A surface rich in leucine and phenylalanine, interspersed with arginine and lysine, poses a problem of solvation: a binder has to cover the exposed hydrocarbon without stranding polar groups away from water. Here that surface is a mostly helical site on a DUF6973 domain-containing protein from Leeuwenhoekiella.

The target sequence is: MSIRARLKALSLPQLFKLARLFLKNPEYVFLTARASKKALQIATTHYGDTHHKSNPANAFRHALWTVLLGQAVYQKTGSLREAQNWAKQFTDLHEQLFVNRKADRTMDLHNNSFGIQALRLFAAKPQEEAVMFLQEAAKNAVQIRNAKDAEAYPNKLIYLSK

The starting minibinder, 69 residues long, is: SKSAEKLIRLIGKAIILAFFGGDKNAPEVEKVFRELFELAKKPNDPKFDEKVAELAKKYEELNDKKLAE

Backbone model:
Amino acid sequence: MSIRARLKALSLPQLFKLARLFLKNPEYVFLTARASKKALQIATTHYGDTHHKSNPANAFRHALWTVLLGQAVYQKTGSLREAQNWAKQFTDLHEQLFVNRKADRTMDLHNNSFGIQALRLFAAKPQEEAVMFLQEAAKNAVQIRNAKDAEAYPNKLIYLSK
Amino acid sequence: SKSAEKLIRLIGKAIILAFFGGDKNAPEVEKVFRELFELAKKPNDPKFDEKVAELAKKYEELNDKKLAE
């Protein structure tokens, strides 16, 4: 989706919500943008363009995204709680603003949560260790047919059939 | 104020540009973004309205470059 399409898709209240989130922590804008771009770059390096579909590569990208966000906040603050809170707050808003299908949003929120929990292990670790862990998690990802079934797999990445 | 509301709207648009505009003008996008937030910290600046208008122009020039790509 192009920049112009994304701007047209957001209402004025949604733009305000995005701005308000960052006004509390203006310095987080740059680390968030860099972490988000890096997650896309790393996913493309390992999976090509396939990570834009409902598959294990997409699950990898969402989990990695939250880990990179959390690592950046942890580096700045030394706080696992702040790292997990920011990763959750920002990615929840992103899914709310840009993901229209409820099933896709449920899948994304689940995989984001997987990465947020993984910060207990990886907040202070080299980025490469988190990438290796998440590649293995993606290999073991569970295909589900209904987003509701995600609750059965709290410790797995998931992706939708079809 | 009207300028404060305009600034918040501009910040929201700049966040979208920063996240989805690609890497090619990333330093320029970061600079505009830092200027927006620095101005947001100074709502009582006697030149606040003028500075908001200036930053709006910088955003539109940068946005036009991204669309041309």
């Amino acid at each position: 989706m192009s920049i112009r399409a994304r701007l047209k898709a957001l209402s004025l209240p949604q733009l305000f919500k995005l701005a308000r989130l960052f006004l509390k922590n203006p310095e987080y804008v740059f680390l968030t943008a860099r972490a988000s771009k890096k997650a896309l770059q790393i996913a493309t390096t390992h999976y090509g363009d396939t990570h834009h579909k409902s598959n294990p590569a997409n699950a990898f990208r969402h989990a990695l995204w939250t880990v990179l966000l959390g690592q950046a906040v942890y580096q700045k603050t030394g706080s696992l709680r702040e790292a997990q809170n920011w990763a959750k707050q920002f990615t929840d808003l992103h899914e709310q603003l840009f993901v229209n299908r409820k099933a896709d949003r449920t899948m994304d929120l689940h995989n984001n949560s997987f990465g947020i929990q993984a910060l207990r292990l990886f907040a202070a670790k080299p980025q490469e260790e988190a990438v290796m862990f998440l590649q293995e998690a993606a290999k073991n990802a569970v295909q589900i047919r209904n987003a509701k079934d995600a609750e059965a797999y709290p410790n797995k990445l998931i992706y939708l059939s079809k | 104020s009207k300028s404060a509301e305009k600034l918040i709207r501009l910040i929201g648009k700049a966040i979208i540009l920063a996240f989805f505009g690609g890497d090619k003008n990333a330093p320029e996008v970061e600079k505009v973004f830092r200027e927006l937030f620095e101005l947001a910290k100074k709502p009582n600046d006697p030149k606040f309205d003028e500075k908001v208008a200036e930053l709006a122009k910088k955003y539109e020039e940068l946005n036009d470059k991204k669309l041309a790509e």

All structures and binding effects described here are computed predictions, and none is a laboratory measurement. Each candidate is made from the best design so far, the baseline, and compared with it. At the start, the first of the binder's three helices supplies most of the interface, helped by the second.

The first candidate swaps Y to F at position 59, and predicted binding is about the same. This helix 3 tyrosine only grazes target L7, and phenylalanine finds no steady partner, so the hydroxyl seems to matter little. The baseline keeps tyrosine.

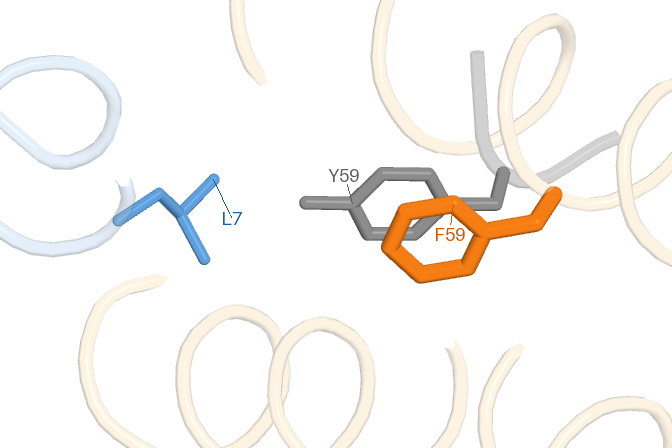
Y to F at position 59 near target L7, with the old side chain gray, the new one orange and the target's residues blue. The close-ups each come from a single predicted structure, whose polar contacts are dashed; only those that persist from model to model count as bonds in the text.

With I to L at position 8, the modelled interaction gets stronger. Isoleucine on helix 1 rests against target F16, whereas leucine also reaches A19 and R20. Moving the branch point outward probably lets the same hydrophobic volume fit better. This becomes the baseline.

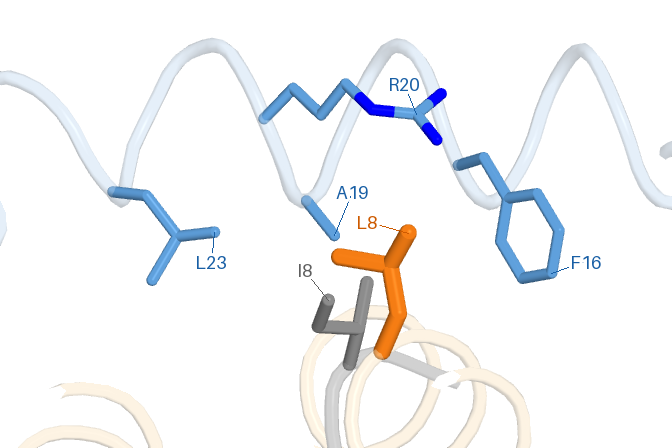
I to L at position 8, with target F16, A19, R20 and L23.

Combining R to V at position 9 with I to Q at position 11 gives a predicted loss. Valine keeps target L12 and adds F16, but glutamine nearly lets go of target A19, and binder L8 loses target R20. A polar amide may be a poor cover for alanine's methyl group, though the effects cannot be separated. Neither swap is kept.

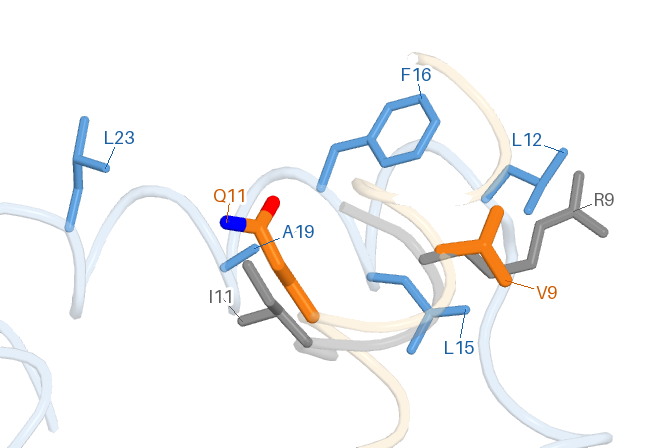
R to V at position 9 and I to Q at position 11, with target L12, L15, F16, A19 and L23.

Swapping F to Y at position 20 leaves the prediction essentially unchanged. The ring still lies against target R6, and tyrosine adds hydrogen bonds to R6 and H94, while binder V29 loses target F30. The new bonds may only repay the cost of taking their partners out of water. The baseline stands.

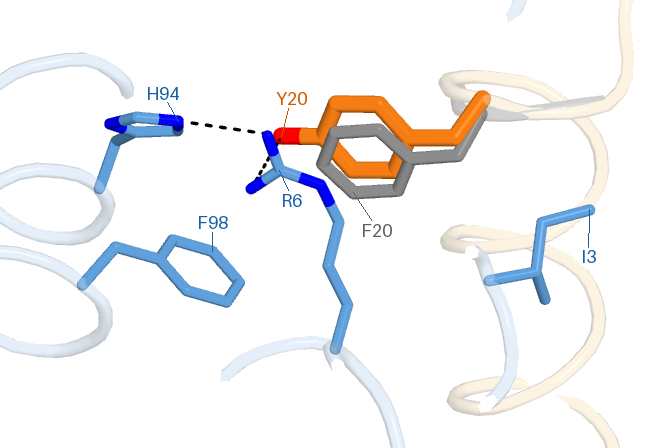
F to Y at position 20, with target I3, R6, H94 and F98.

V to Y at position 29 makes a poorer predicted binder. Valine on helix 2 sits against target F30, which tyrosine hardly reaches, perhaps because the larger ring has to turn away. Valine stays.

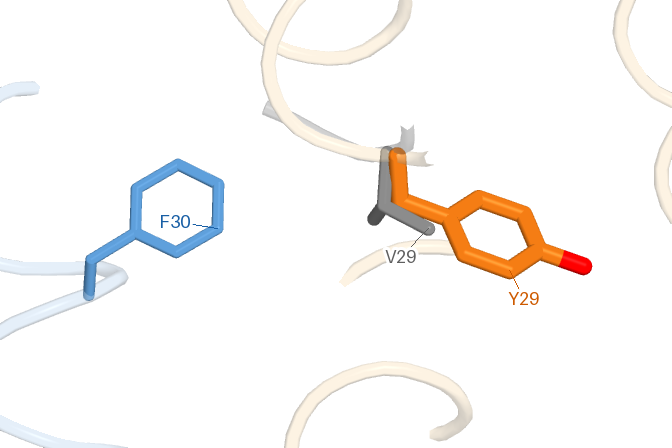
V to Y at position 29, beside target F30.

The candidate with G to E at position 12 is less likely to bind, by the model. Glycine lets helix 1 skim target L15, L18 and A19. Glutamate presses on L15 and the binder shifts, picking up target I3, K8 and L12 while binder L8 and I11 lose target A19, and L8 loses R20 too. There appears to be little room for a side chain, and glycine stays.

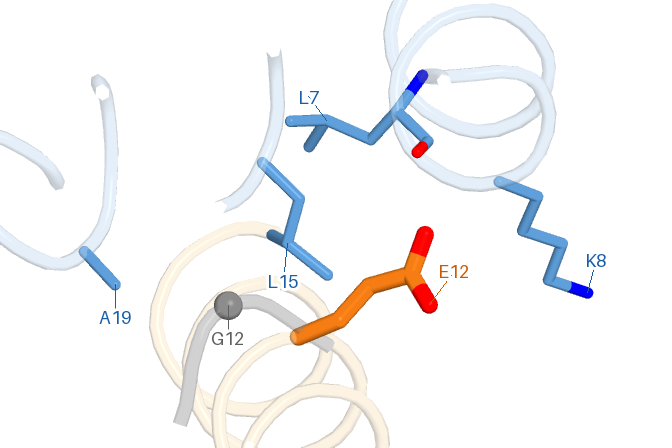
G to E at position 12, with target L7, K8, L15 and A19.

L to V at position 62 is inferior by the score and is dropped. Neither residue makes steady contact with the target, although binder L8 loses target R20. The contacts offer no direct explanation; valine's lower helix propensity might unsettle helix 3.

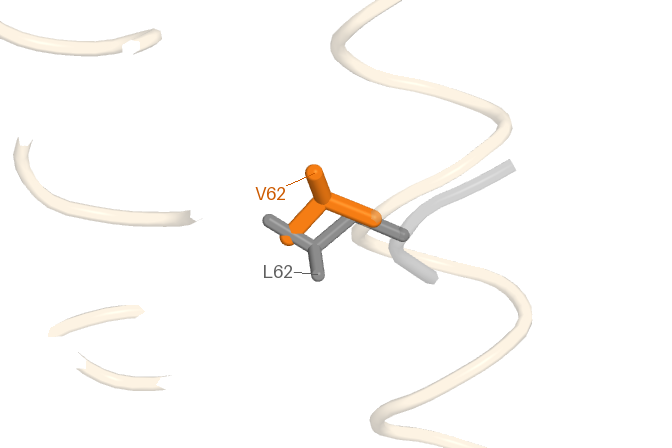
L to V at position 62, with no target residue close enough to draw.

R to A at position 9 brings a predicted gain. Arginine leans on target L12, while alanine only brushes L12 and F16. Elsewhere, binder K13 gains target L15 and binder L67 gains target R4, though binder V29 loses target F30. Removing a long cation near a hydrophobic patch may let the helices settle better. Alanine joins the baseline.

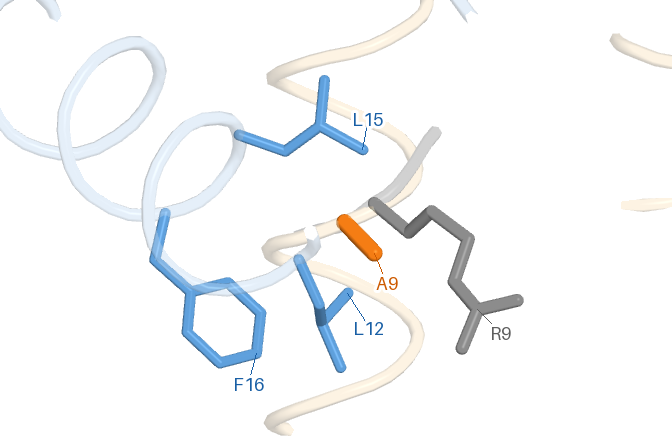
R to A at position 9, with target L12, L15 and F16.

After E to D at position 30, the modelled interaction gets weaker. Both acids touch target F30, so the contacts leave this unexplained, although aspartate is shorter and generally less comfortable in a helix. Glutamate is retained.

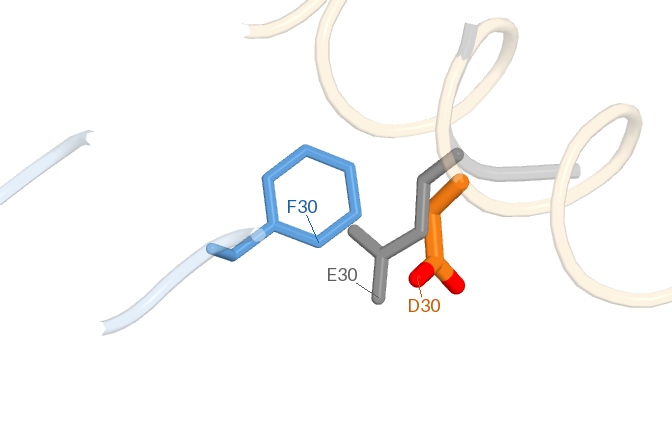
E to D at position 30, beside target F30.

L to Q at position 8 yields a poorer predicted binder. Glutamine holds target F16 but gives up A19 and R20, suggesting that an amide cannot replace leucine's nonpolar tip. Leucine stays.

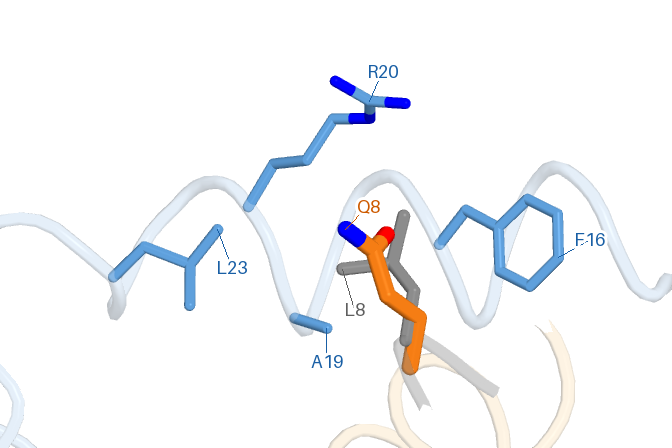
L to Q at position 8, with target F16, A19, R20 and L23.

L to R at position 8 produces a large predicted loss. Again only the contact with target F16 survives. Arginine also brings positive charge near target R20, which may account for the heavier penalty. The baseline is unchanged.

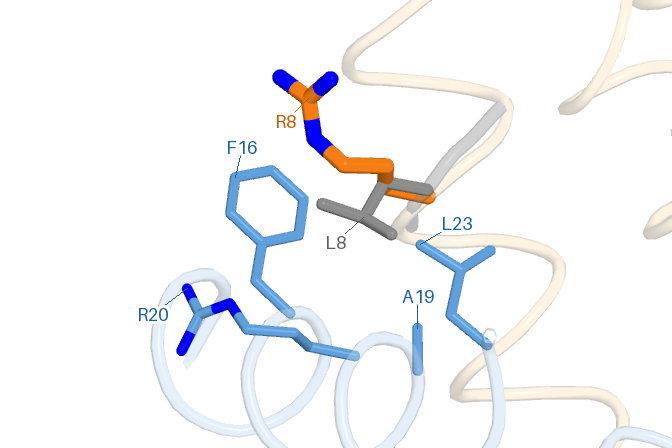
L to R at position 8, with target F16, A19, R20 and L23.

With K to F at position 13, the candidate is far less likely to bind, by the model. Lysine lies along target L7 and L15, presumably using its methylenes while its amine stays in water. The phenylalanine variant has no reliable placement on the target, so a clash from the rigid ring is only a guess. Lysine remains.

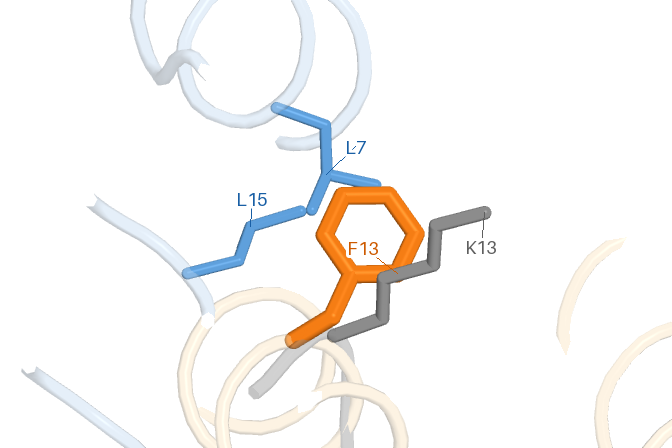
K to F at position 13, laid onto the earlier design's pose, with target L7 and L15.

I to F at position 16 is inferior by the score. Isoleucine nestles among target L7, L10, L18 and F98; phenylalanine trades L18 for R6, while binder I15 gains target V29. The ring seems to fit this leucine cluster less well, and it is not kept.

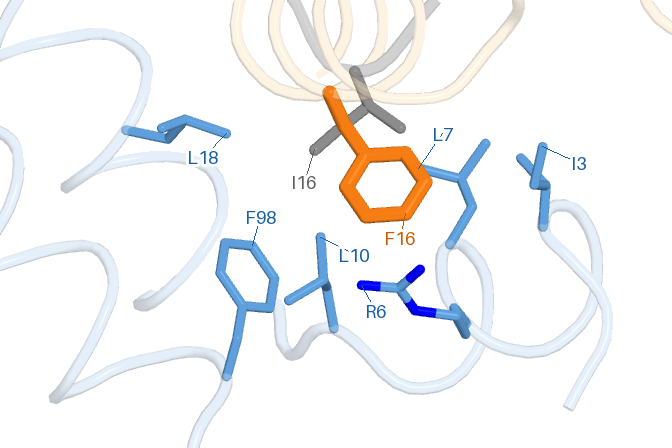
I to F at position 16, with target I3, R6, L7, L10, L18 and F98.

F to I at position 33 makes a better predicted binder. Phenylalanine spans target P26, V29 and F30, and isoleucine touches only F30. However, binder I15 and F37 now reach target V29, and binder R34 meets target F30. The smaller side chain plausibly lets its neighbours close in. This is the new baseline.

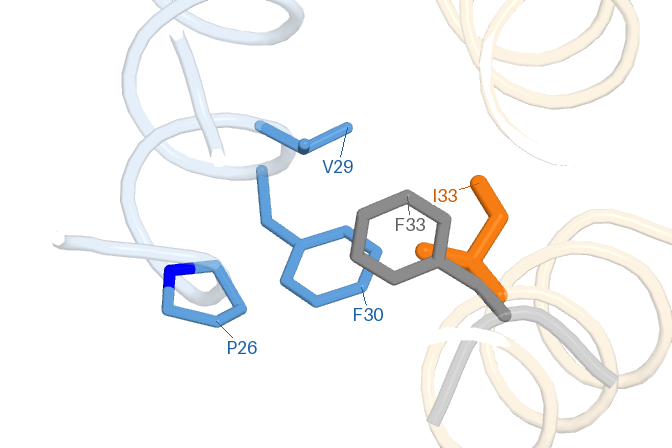
F to I at position 33, with target P26, V29 and F30.

Pairing G to M at position 12 with I to F at position 33 makes the modelled interaction far weaker. In the baseline, glycine skims target L15, L18 and A19 and isoleucine meets target F30; the variant cannot be placed with confidence. Phenylalanine alone would simply restore the previous baseline, so crowding by methionine is the likely cause of the further damage. Both swaps are discarded.

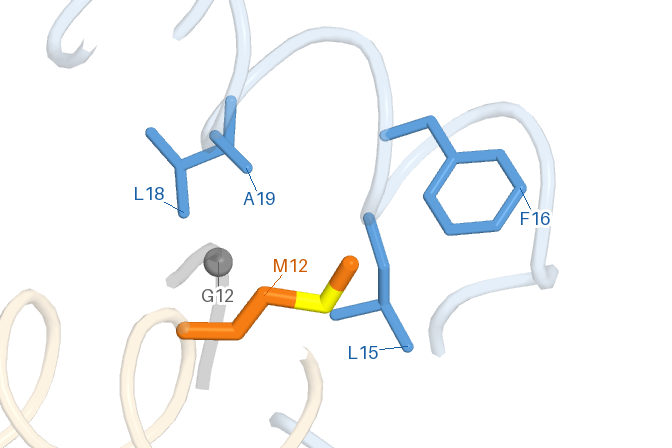
G to M at position 12, with target L15, F16, L18 and A19.

Together, F to Y at position 20 and N to K at position 63 are superior by the score. Tyrosine keeps the ring against target R6 and F98 and adds a hydrogen bond to H94. Lysine settles on target L7, where asparagine only grazed I3 and L7. Tyrosine alone made little difference on an earlier baseline, which hints at lysine or the combination without proving either. Both carry forward.

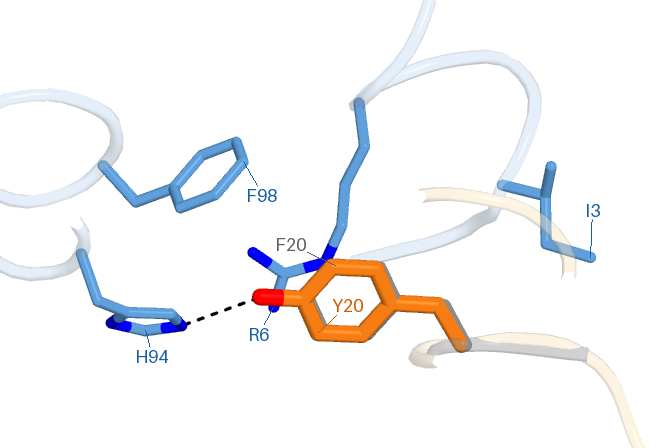
F to Y at position 20, with target I3, R6, H94 and F98.

E to D at position 5 causes no appreciable change in predicted binding. Either acid rests on target F16, and binder I16 picks up target F98. Side-chain length seems unimportant this near the start of helix 1, and the baseline keeps glutamate.

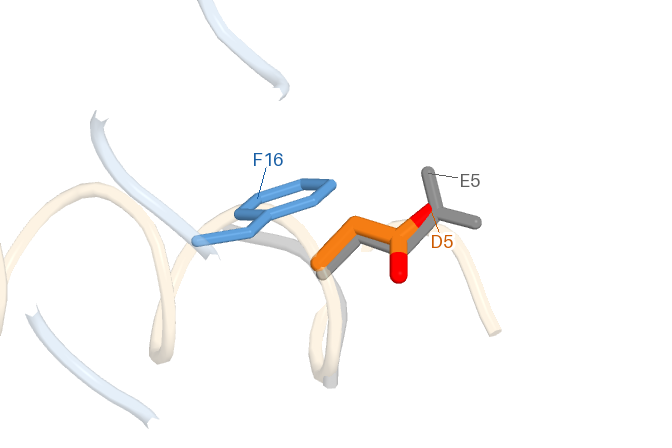
E to D at position 5, beside target F16.

I to W at position 16 with L to W at position 67 gives a predicted loss. Binder W16 hydrogen-bonds to the backbone of target R6 and touches L10, L18 and F98, but loses L7. Binder W67 abandons leucine's contacts with target I3 and R4. Binder K13, R34 and F37 also lose target L7, F30 and V29, respectively. Either bulky indole could be disturbing the fit, and neither is kept.

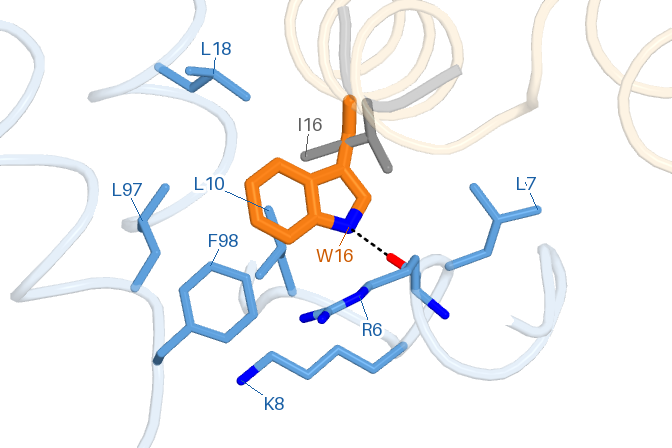
I to W at position 16, with target R6, L7, K8, L10, L18, L97 and F98.

The best design overall carries I to L at position 8, R to A at 9, F to Y at 20, F to I at 33 and N to K at 63. It is a far better predicted binder than the start, and its interface is modelled with confidence.

Its sequence is: SKSAEKLLALIGKAIILAFYGGDKNAPEVEKVIRELFELAKKPNDPKFDEKVAELAKKYEELKDKKLAE

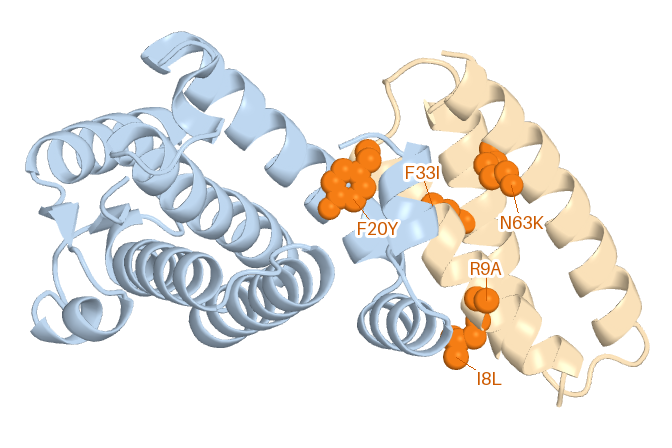
The final complex, with the target pale blue, the binder pale orange and the side chains that differ from the start as orange spheres.

Against this target, the predictions favor a close-lying first helix with aliphatic side chains: leucine at 8 for target F16, A19 and R20, and isoleucine at 16 for target L7, L10 and L18. Between them, they prefer a small alanine at 9, glycine at 12 and a flexible lysine at 13. Binder I11 covers target A19, and binder Y20 offers a ring to target R6 and F98 and a hydroxyl to H94. Binder I15, F19 and F37 gather around target F22, and binder D23 forms a salt bridge with target K37, although no swap tests these positions.

On helix 2, the predictions favor modest bulk near target F30, with valine at 29, glutamate at 30 and isoleucine at 33. On helix 3, the preferred design keeps leucine at 62, lays lysine at 63 on target L7 and sets leucine at 67 against target I3 and R4. The swaps to avoid are polar or charged residues at 8, added bulk at 12, and aromatic rings at 13, 16 or 29. Hydrophobic as this site is, fit appears to count for more than size.